# What a flavin reductase surface asks of a nanobody

The surface in play is a patchwork: one face of a helix, the edge of a strand and several loops, with greasy spots set among charged and polar side chains. It belongs to a flavin reductase family protein from Variovorax sp. WS11, and the binder covering it is a nanobody. Every structure and every outcome below is computed by a model that scores predicted interfaces; nothing has been measured.

Target sequence: MSAVHDSKQFRGALSAFATGITVVTSRSSEGQDFGLTATSFNSVSLDPPMILWSLDRKSSNAEAFAKTGAFAVHVLASDQEHVCKQFSTKGIDRFAGLGCGRGYAEVPVIPGCAAVFECRIAHRYEGGDHVIMVGEVHSFTSGQKDPLVFYRGKICDPFLQPNA

Starting binder sequence: QVQLQESGGGLVQAGGSLRLSCAASGSIPSFSTMGWYRQAPGKEREFVAAILSASKSIYADSVKGRFTISRDNAKNTVYLQMNSLKPEDTAVYYCAVNEIFSEDMVYWGQGTQVTVSS

The two are predicted to dock like this:
Amino acid sequence: MSAVHDSKQFRGALSAFATGITVVTSRSSEGQDFGLTATSFNSVSLDPPMILWSLDRKSSNAEAFAKTGAFAVHVLASDQEHVCKQFSTKGIDRFAGLGCGRGYAEVPVIPGCAAVFECRIAHRYEGGDHVIMVGEVHSFTSGQKDPLVFYRGKICDPFLQPNA
Amino acid sequence: QVQLQESGGGLVQAGGSLRLSCAASGSIPSFSTMGWYRQAPGKEREFVAAILSASKSIYADSVKGRFTISRDNAKNTVYLQMNSLKPEDTAVYYCAVNEIFSEDMVYWGQGTQVTVSS
């Protein structure tokens, strides 16, 4: 029986749920681009179209996300492990070399993703040590690329032929 | 916990070269980034280099073209080849493991001193 207060065991249990990997980007009122890697993306509604993700209150981006009105969620493609890691690395220009464009509300948009959801913020809800960020989707794109998959703490390639 | 052991620091004249090594042992996070940071006296710790994938690495502007990061996965060891060293490179160099999705979880080695004399 796993102890509820043991965060390592709890994260282990959560990791059984296979996810994509996303990068969420935005632009501050001072004109600075910011973003982070997240696996908490989920759908909320079709009408109106809405999605969510959860922001850690300890994030260095938490204050900027508290003030922004828009964000873009990028479902990373299978060839974008470096993007995942770049948006998780402290102390670097996270947008360097990525060839980002501008989307809704001048939010930076990363090219080559499996999907992109460009949102205006609809709600911010308390979720313990996270804030649930709900976005109403202004526009989206869907590419032909296979997504990057995360399962049990590892990047997996579900598109390889398993050897059984 | 991951344990990090740096080596290869020392005193070198400007224009010289050093190669730093960082051996990782213990419970290495399964999805993480390995890299190097440095801290000069009286300054904040700053990023130097990190490996992002098998084919991609990222460097601070101040070291691009002079420093090369590499990894030996069989030995869980990361190297920093430092060429054309300048007095401004004088710092304690720290190996770091950055756990993906745990934004505040950076594991540090004890550091190795690099001193570049003019």

Residues are numbered sequentially along each chain. In the starting model, the binder's Phe101 fills a pocket formed by the target's Ile21, Thr37, Ala38, Thr39 and Phe150. Leu52 lies along the target helix at His82, Lys85 and Gln86, while Phe31 covers Cys84, Lys85, Phe150 and Ile155. Ser30 hydrogen-bonds to the backbone of Gly153, and Glu103 to Ser59.

Each variant is built on the best design so far, called the reference. A variant predicted to bind better becomes the new reference; otherwise the reference stays.

## Threonine 33 to lysine, phenylalanine 101 to serine

Problem: One mutation is in CDR1, the other in CDR3. What is the predicted binding verdict on the pair?

Solution: Unfavorable: much weaker predicted binding, so the reference stays. Thr33 had only grazed the target's Lys85 and Thr89, while Phe101 filled the greasy pocket. The model can't place the variant dependably, so its new contacts are unknown. Lysine 33 would probably bring positive charge near Lys85, and serine 101 is too small to fill the pocket, but the pair can't be split here.

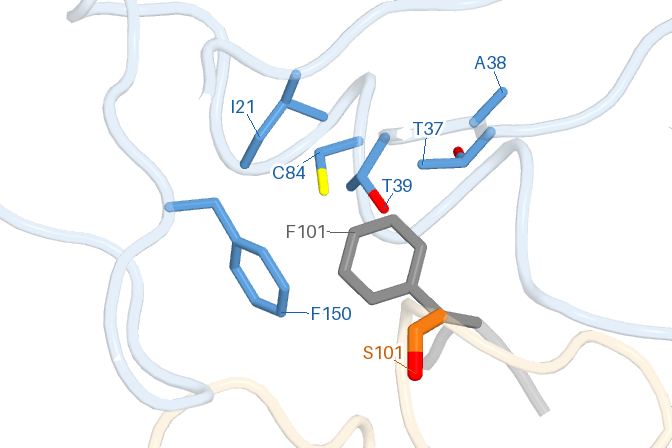
Phenylalanine 101 to serine, with the old side chain gray, the new one orange, and the target's Ile21, Thr37, Ala38, Thr39, Cys84 and Phe150 in blue. These views use one predicted model apiece and draw its polar contacts as dashes; the description keeps to bonds found in a majority of the models.

## Isoleucine 100 to valine, aspartate 104 to tyrosine

Problem: Both mutations are in CDR3. Tighter, looser or the same predicted binding?

Solution: Tighter, by prediction, and this variant becomes the reference. Ile100 had touched the target's Lys85 and Ser88; Val100 touches Thr37 and Ser88. Asp104 had little more than brushed Lys58, whereas Tyr104 lies against Asp56 and Lys58 and hydrogen-bonds to Asp56. Tyrosine's larger, aromatic side chain plausibly helps, though the two mutations aren't separated.

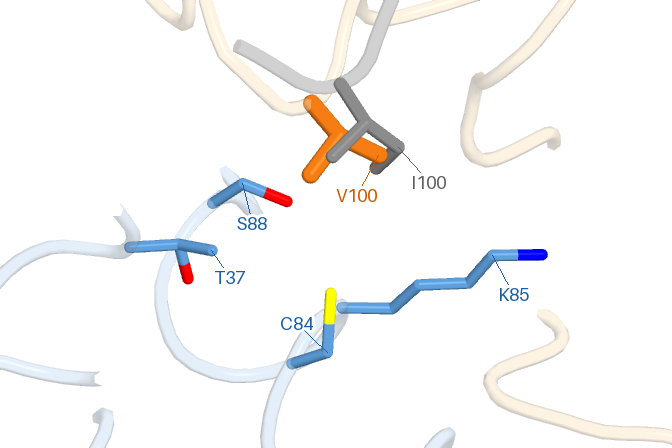
Isoleucine 100 to valine, beside the target's Thr37, Cys84, Lys85 and Ser88.

## Leucine 52 to asparagine, serine 53 to histidine

Problem: These neighbors sit in CDR2. What consequence do the two mutations have for predicted binding?

Solution: Predicted binding becomes much weaker, and the reference stays. Leu52 had covered the target's His82, Lys85 and Gln86, and Ser53 had touched Glu81. The variant has no reliable modelled placement. Swapping greasy leucine for polar asparagine may well cost contact with the helix, but histidine 53 could share the blame.

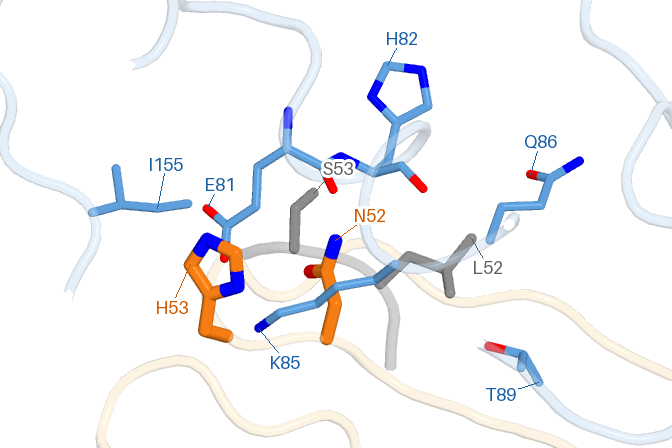
Leucine 52 to asparagine and serine 53 to histidine, laid onto the earlier design's pose near the target's Glu81, His82, Lys85, Gln86, Thr89 and Ile155.

## Lysine 56 to serine

Problem: This position is also in CDR2. Does the mutation bring about stronger predicted binding than the reference has?

Solution: No; predicted binding roughly matches the reference, which is kept. Lys56 rested against the target's His82, and Ser56 still does. The long, charged side chain therefore seems to add little here.

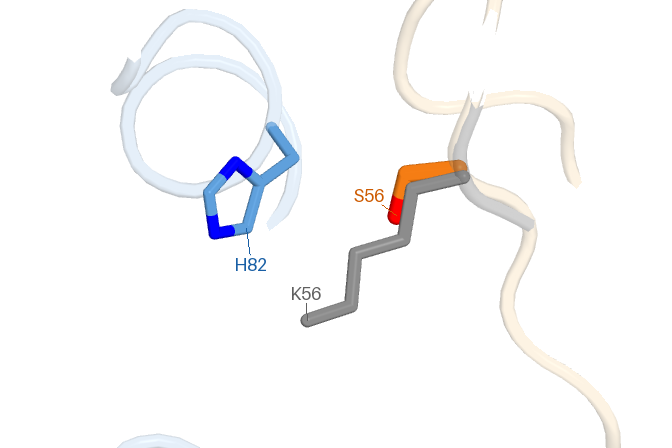
Lysine 56 to serine, beside the target's His82.

## Leucine 52 to arginine

Problem: Leucine 52 is changed again, this time alone. Does this variant bind the target more tightly or more loosely than the reference, by prediction?

Solution: Much more loosely, unfortunately, so the reference stays. Leu52's contacts with the target's His82, Lys85 and Gln86 have no dependable replacement in the model. A likely reason is charge: arginine is positive, and so is Lys85.

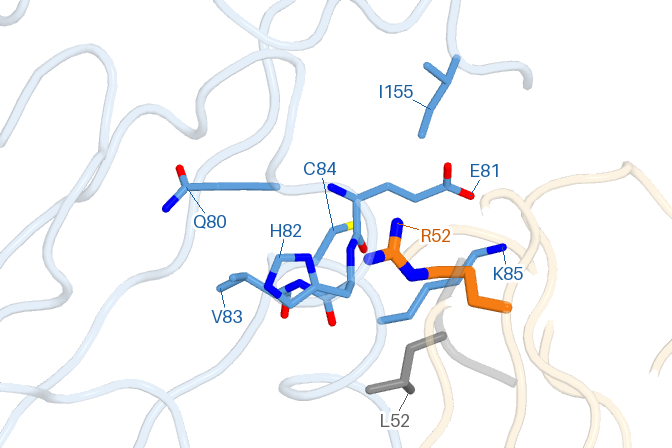
Leucine 52 to arginine, laid onto the earlier design's pose near the target's Glu81, His82, Cys84, Lys85 and Ile155.

## Lysine 56 to phenylalanine, glutamate 103 to aspartate

Problem: One mutation is in CDR2, the other in CDR3. Is the pair a predicted upgrade?

Solution: No, a predicted downgrade, and the reference stays. Phe56 still meets the target's His82. In the reference, Glu103 pairs its charge with Arg94 and hydrogen-bonds to Ser59 and Ser60; Asp103 keeps all of that and adds a hydrogen bond to Asn61. These contacts don't explain the loss, and the pair leaves open which mutation causes it.

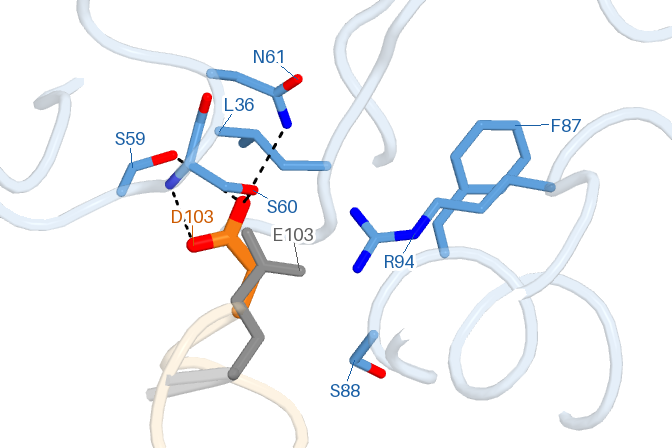
Glutamate 103 to aspartate, among the target's Ser59, Ser60, Asn61, Ser88 and Arg94.

## Lysine 56 to valine, phenylalanine 101 to histidine

Problem: CDR2 and CDR3 each change once more. What is the predicted binding verdict?

Solution: Unfavorable: weaker predicted binding, with the reference unchanged. Val56 keeps the contact with the target's His82. Phe101 had filled the pocket of Ile21, Thr37, Ala38, Thr39 and Phe150, but His101 only skims Arg11 and Thr39. Histidine is aromatic too, yet smaller and more polar, which may suit this greasy pocket poorly. Valine 56 could still contribute to the loss.

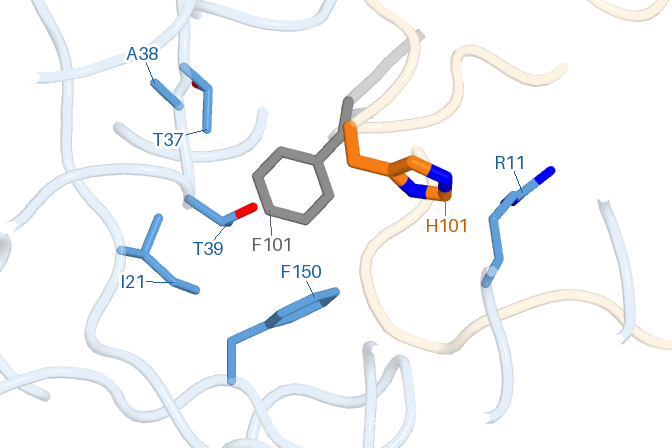
Phenylalanine 101 to histidine, near the target's Arg11, Ile21, Thr37, Ala38, Thr39 and Phe150.

## Asparagine 98 to glutamine

Problem: This mutation lies at the start of CDR3. Tighter, looser or the same predicted binding?

Solution: Tighter, by prediction, and the variant becomes the reference. Asn98 had been only loosely in touch with the target's Ser88, Thr89 and Lys90. Gln98 settles against Thr89 and Lys90 and hydrogen-bonds to the backbone of Lys90. Glutamine has the same polar group on a longer side chain, so extra reach is the probable gain.

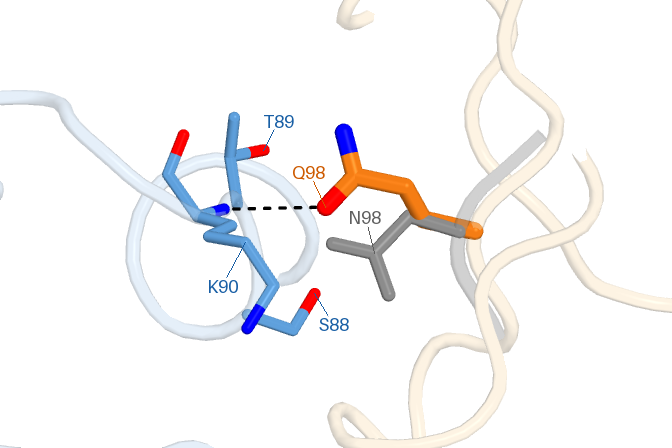
Asparagine 98 to glutamine, beside the target's Ser88, Thr89 and Lys90.

## Valine 100 to histidine

Problem: The mutation falls in the middle of CDR3. What consequence does it have for predicted binding?

Solution: Predicted binding becomes much weaker, and the reference stays. Val100 had touched the target's Thr37 and Lys85. His100 touches Lys85 and Ser88 and even hydrogen-bonds to Ser88. Elsewhere, Glu103 loses its hydrogen bond to Ser59, and Phe101 its contact with Ala38. Histidine's greater bulk may disturb these neighbors.

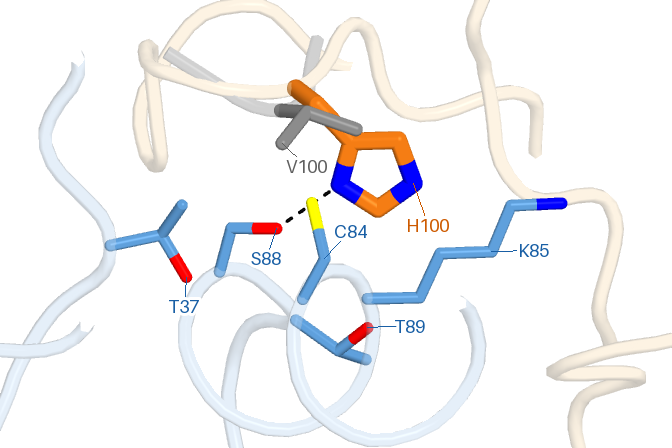
Valine 100 to histidine, with the target's Thr37, Cys84, Lys85, Ser88 and Thr89.

## Threonine 33 to proline

Problem: Position 33 in CDR1 changes alone. Does proline bring about stronger predicted binding than the reference has?

Solution: No, predicted binding weakens greatly, and the reference stays. Thr33 made only slight contact with the target's Lys85 and Thr89, and Pro33 sits more firmly on Lys85. But neighboring Phe31 loses Cys84 and Lys85, and Ser32 loses its backbone hydrogen bond to Lys85. The cost probably lies in those disturbed neighbors.

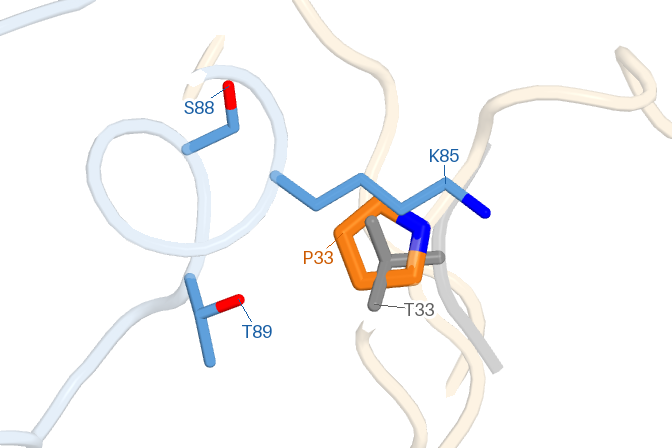
Threonine 33 to proline, near the target's Lys85, Ser88 and Thr89.

## Serine 53 to histidine, valine 106 to glutamate

Problem: One mutation is in CDR2, the other late in CDR3. Is the variant predicted to bind more tightly or more loosely than the reference?

Solution: Much more loosely, so the reference stays. Ser53 had touched the target's Glu81, and Val106 had scarcely met Lys90. The model offers no trustworthy placement for either replacement, so the contacts don't explain the loss or show which mutation matters more.

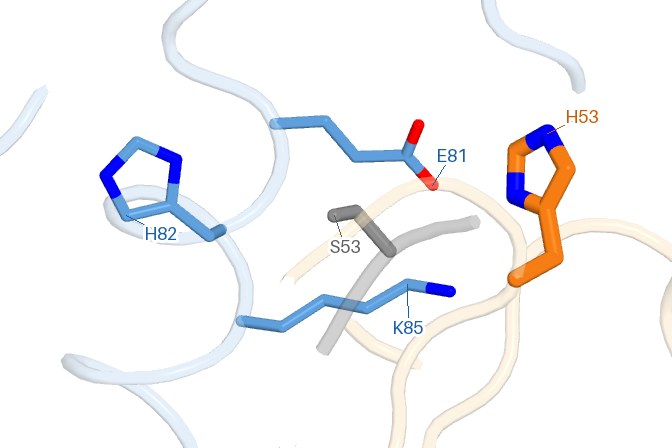
Serine 53 to histidine, laid onto the earlier design's pose near the target's Glu81, His82 and Lys85.

## Phenylalanine 101 to serine

Problem: Serine returns to this CDR3 position, now without a companion mutation. Is it a predicted upgrade?

Solution: No, a predicted downgrade, and the reference stays. Phe101's contacts with the target's Ile21, Thr37, Ala38, Thr39 and Phe150 shrink to a light touch on Arg11 and Phe150. Serine is likely too small and polar to fill the pocket.

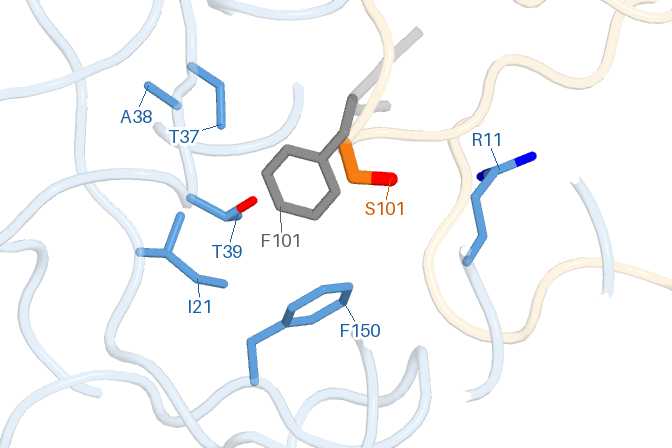
Phenylalanine 101 to serine, near the target's Arg11, Ile21, Thr37, Ala38, Thr39 and Phe150.

## Threonine 33 to isoleucine, serine 102 to arginine

Problem: One mutation is in CDR1, the other in CDR3. What is the predicted binding verdict?

Solution: Favorable: stronger predicted binding, and a new reference. Thr33's faint contact becomes a fuller one, with Ile33 against the target's Lys85, Ser88 and Thr89. Ser102 had no steady partner; Arg102 now lies against Arg11, despite their like charges. Isoleucine's larger, greasier side chain may help, but the pair doesn't show how much each mutation contributes.

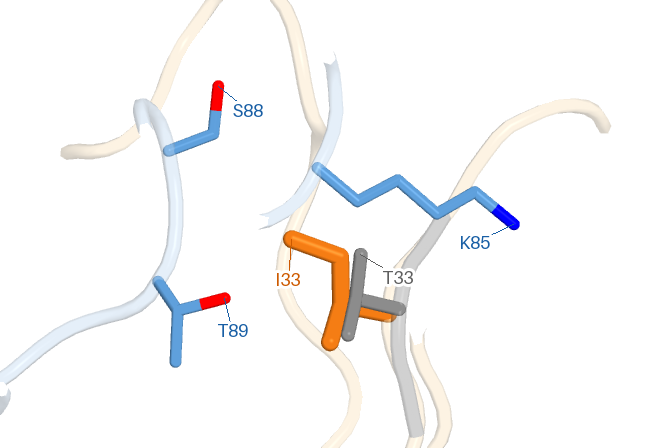
Threonine 33 to isoleucine, beside the target's Lys85, Ser88 and Thr89.

## Serine 30 to leucine, isoleucine 33 to serine

Problem: Both mutations are in CDR1. Tighter, looser or the same predicted binding?

Solution: Looser, by prediction, so the reference stays. Ser30's hydrogen bond to the backbone of the target's Gly153 gives way to simple contact from Leu30. Ile33 had covered Lys85, Ser88 and Thr89; Ser33 just reaches Lys85. Lost greasy bulk at 33 is a plausible cause, though this pair alone can't prove it.

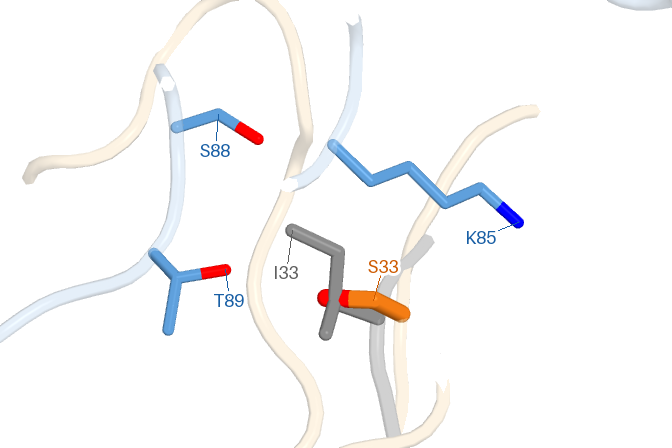
Isoleucine 33 to serine, near the target's Lys85, Ser88 and Thr89.

## Serine 30 to glutamate, leucine 52 to asparagine

Problem: CDR1 and CDR2 each take one mutation. What consequence do they have for predicted binding?

Solution: Predicted binding becomes much weaker, and the reference stays. At stake were Ser30's hydrogen bond to the backbone of the target's Gly153 and Leu52's cover over His82, Lys85 and Gln86. Neither new side chain has a dependable modelled position. Polar asparagine is again a plausible culprit, but glutamate 30 isn't cleared.

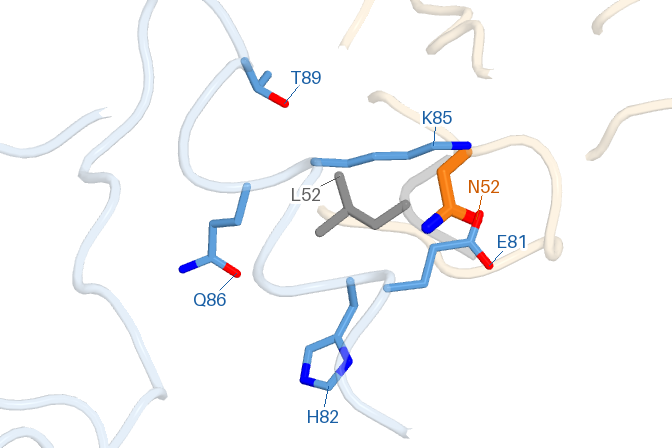
Leucine 52 to asparagine, laid onto the earlier design's pose near the target's Glu81, His82, Lys85, Gln86 and Thr89.

## Valine 100 to methionine, arginine 102 to isoleucine

Problem: Both mutations are in CDR3. Do they bring about stronger predicted binding than the reference has?

Solution: No, predicted binding weakens, and the reference stays. Met100 touches more of the target than Val100 did, adding Cys84 and Ser88 to Lys85, but the backbone hydrogen bond to Ser88 is gone. Ile102 still meets Arg11, without the like charge. Tyr104 also loses its hydrogen bond to Asp56. Methionine's extra length may unsettle the loop, but the two mutations remain entangled.

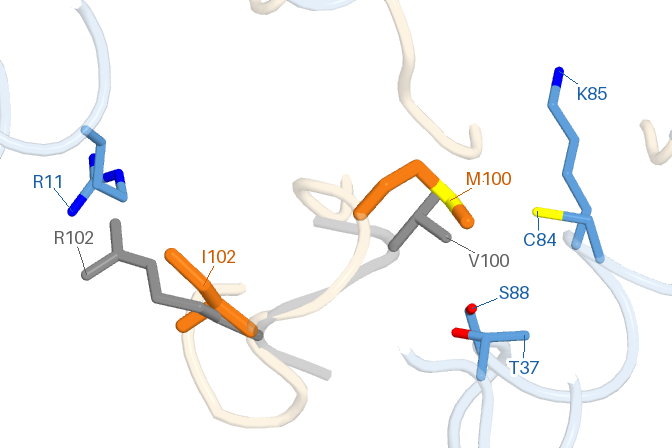
Valine 100 to methionine and arginine 102 to isoleucine, near the target's Arg11, Thr37, Cys84, Lys85 and Ser88.

## Serine 30 to leucine

Problem: This CDR1 mutation now appears alone. Is the variant predicted to bind more tightly or more loosely than the reference?

Solution: Neither; it is predicted to bind about as well, and the reference stays. Leu30 gives up Ser30's hydrogen bond to the backbone of the target's Gly153 but rests against that residue, which may balance the loss. With leucine 30 nearly neutral by itself, serine 33 probably caused most of the earlier pair's decline.

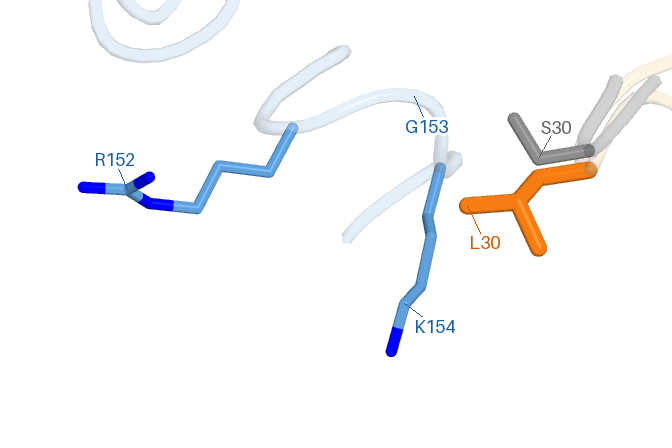
Serine 30 to leucine, beside the target's Arg152, Gly153 and Lys154.

## The best design

The overall best is the variant that introduced isoleucine 33 and arginine 102. It also carries glutamine 98, valine 100 and tyrosine 104, and its predicted binding is far stronger than the starting design's.

Final binder sequence: QVQLQESGGGLVQAGGSLRLSCAASGSIPSFSIMGWYRQAPGKEREFVAAILSASKSIYADSVKGRFTISRDNAKNTVYLQMNSLKPEDTAVYYCAVQEVFREYMVYWGQGTQVTVSS

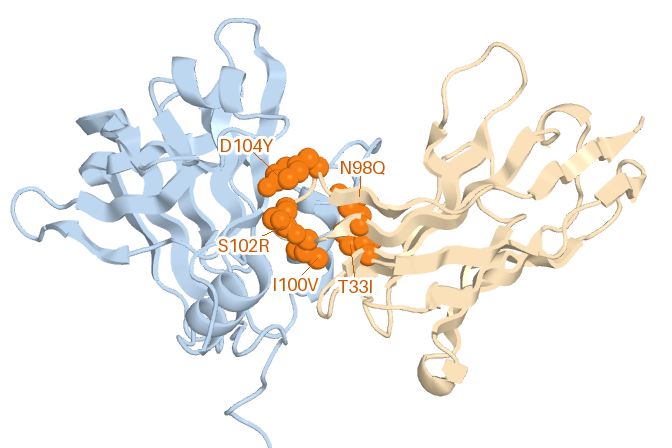
The whole final complex, with the target pale blue, the binder pale orange, and side chains that differ from the start shown as orange spheres.

## What this target wants from a binder

The predictions favor a large, greasy aromatic at binder position 101, where phenylalanine fills the pocket around the target's Ile21, Thr37, Ala38, Thr39 and Phe150. Serine alone weakens predicted binding there, and histidine does so alongside another mutation.

Against the target helix, they favor leucine at 52. Arginine alone is costly, and asparagine fares badly in both of its pairings. Serine 53 is best left in place, since both variants with histidine there fall well short, though never with histidine alone.

Position 33 appears to want greasy bulk: isoleucine sits in the best design, while proline alone is harmful. Position 100 seems to suit compact valine, with histidine clearly worse and methionine doubtful. At 98, glutamine's longer polar side chain reaches the target's Lys90 backbone.

Tyrosine 104, facing the target's Asp56 and Lys58, arrived in a favorable pair, so its own share is unproven. So is that of arginine 102, whose closeness to the target's Arg11 looks awkward on charge alone. Glutamate 103 is a sensible keep for its charge pairing with Arg94, although aspartate was tried only with a second mutation.

Positions 30 and 56 look more forgiving, since leucine 30 and serine 56 each change little alone. What the predictions warn against most is giving up the greasy contacts at 52 and 101, or adding positive charge beside the target's Lys85.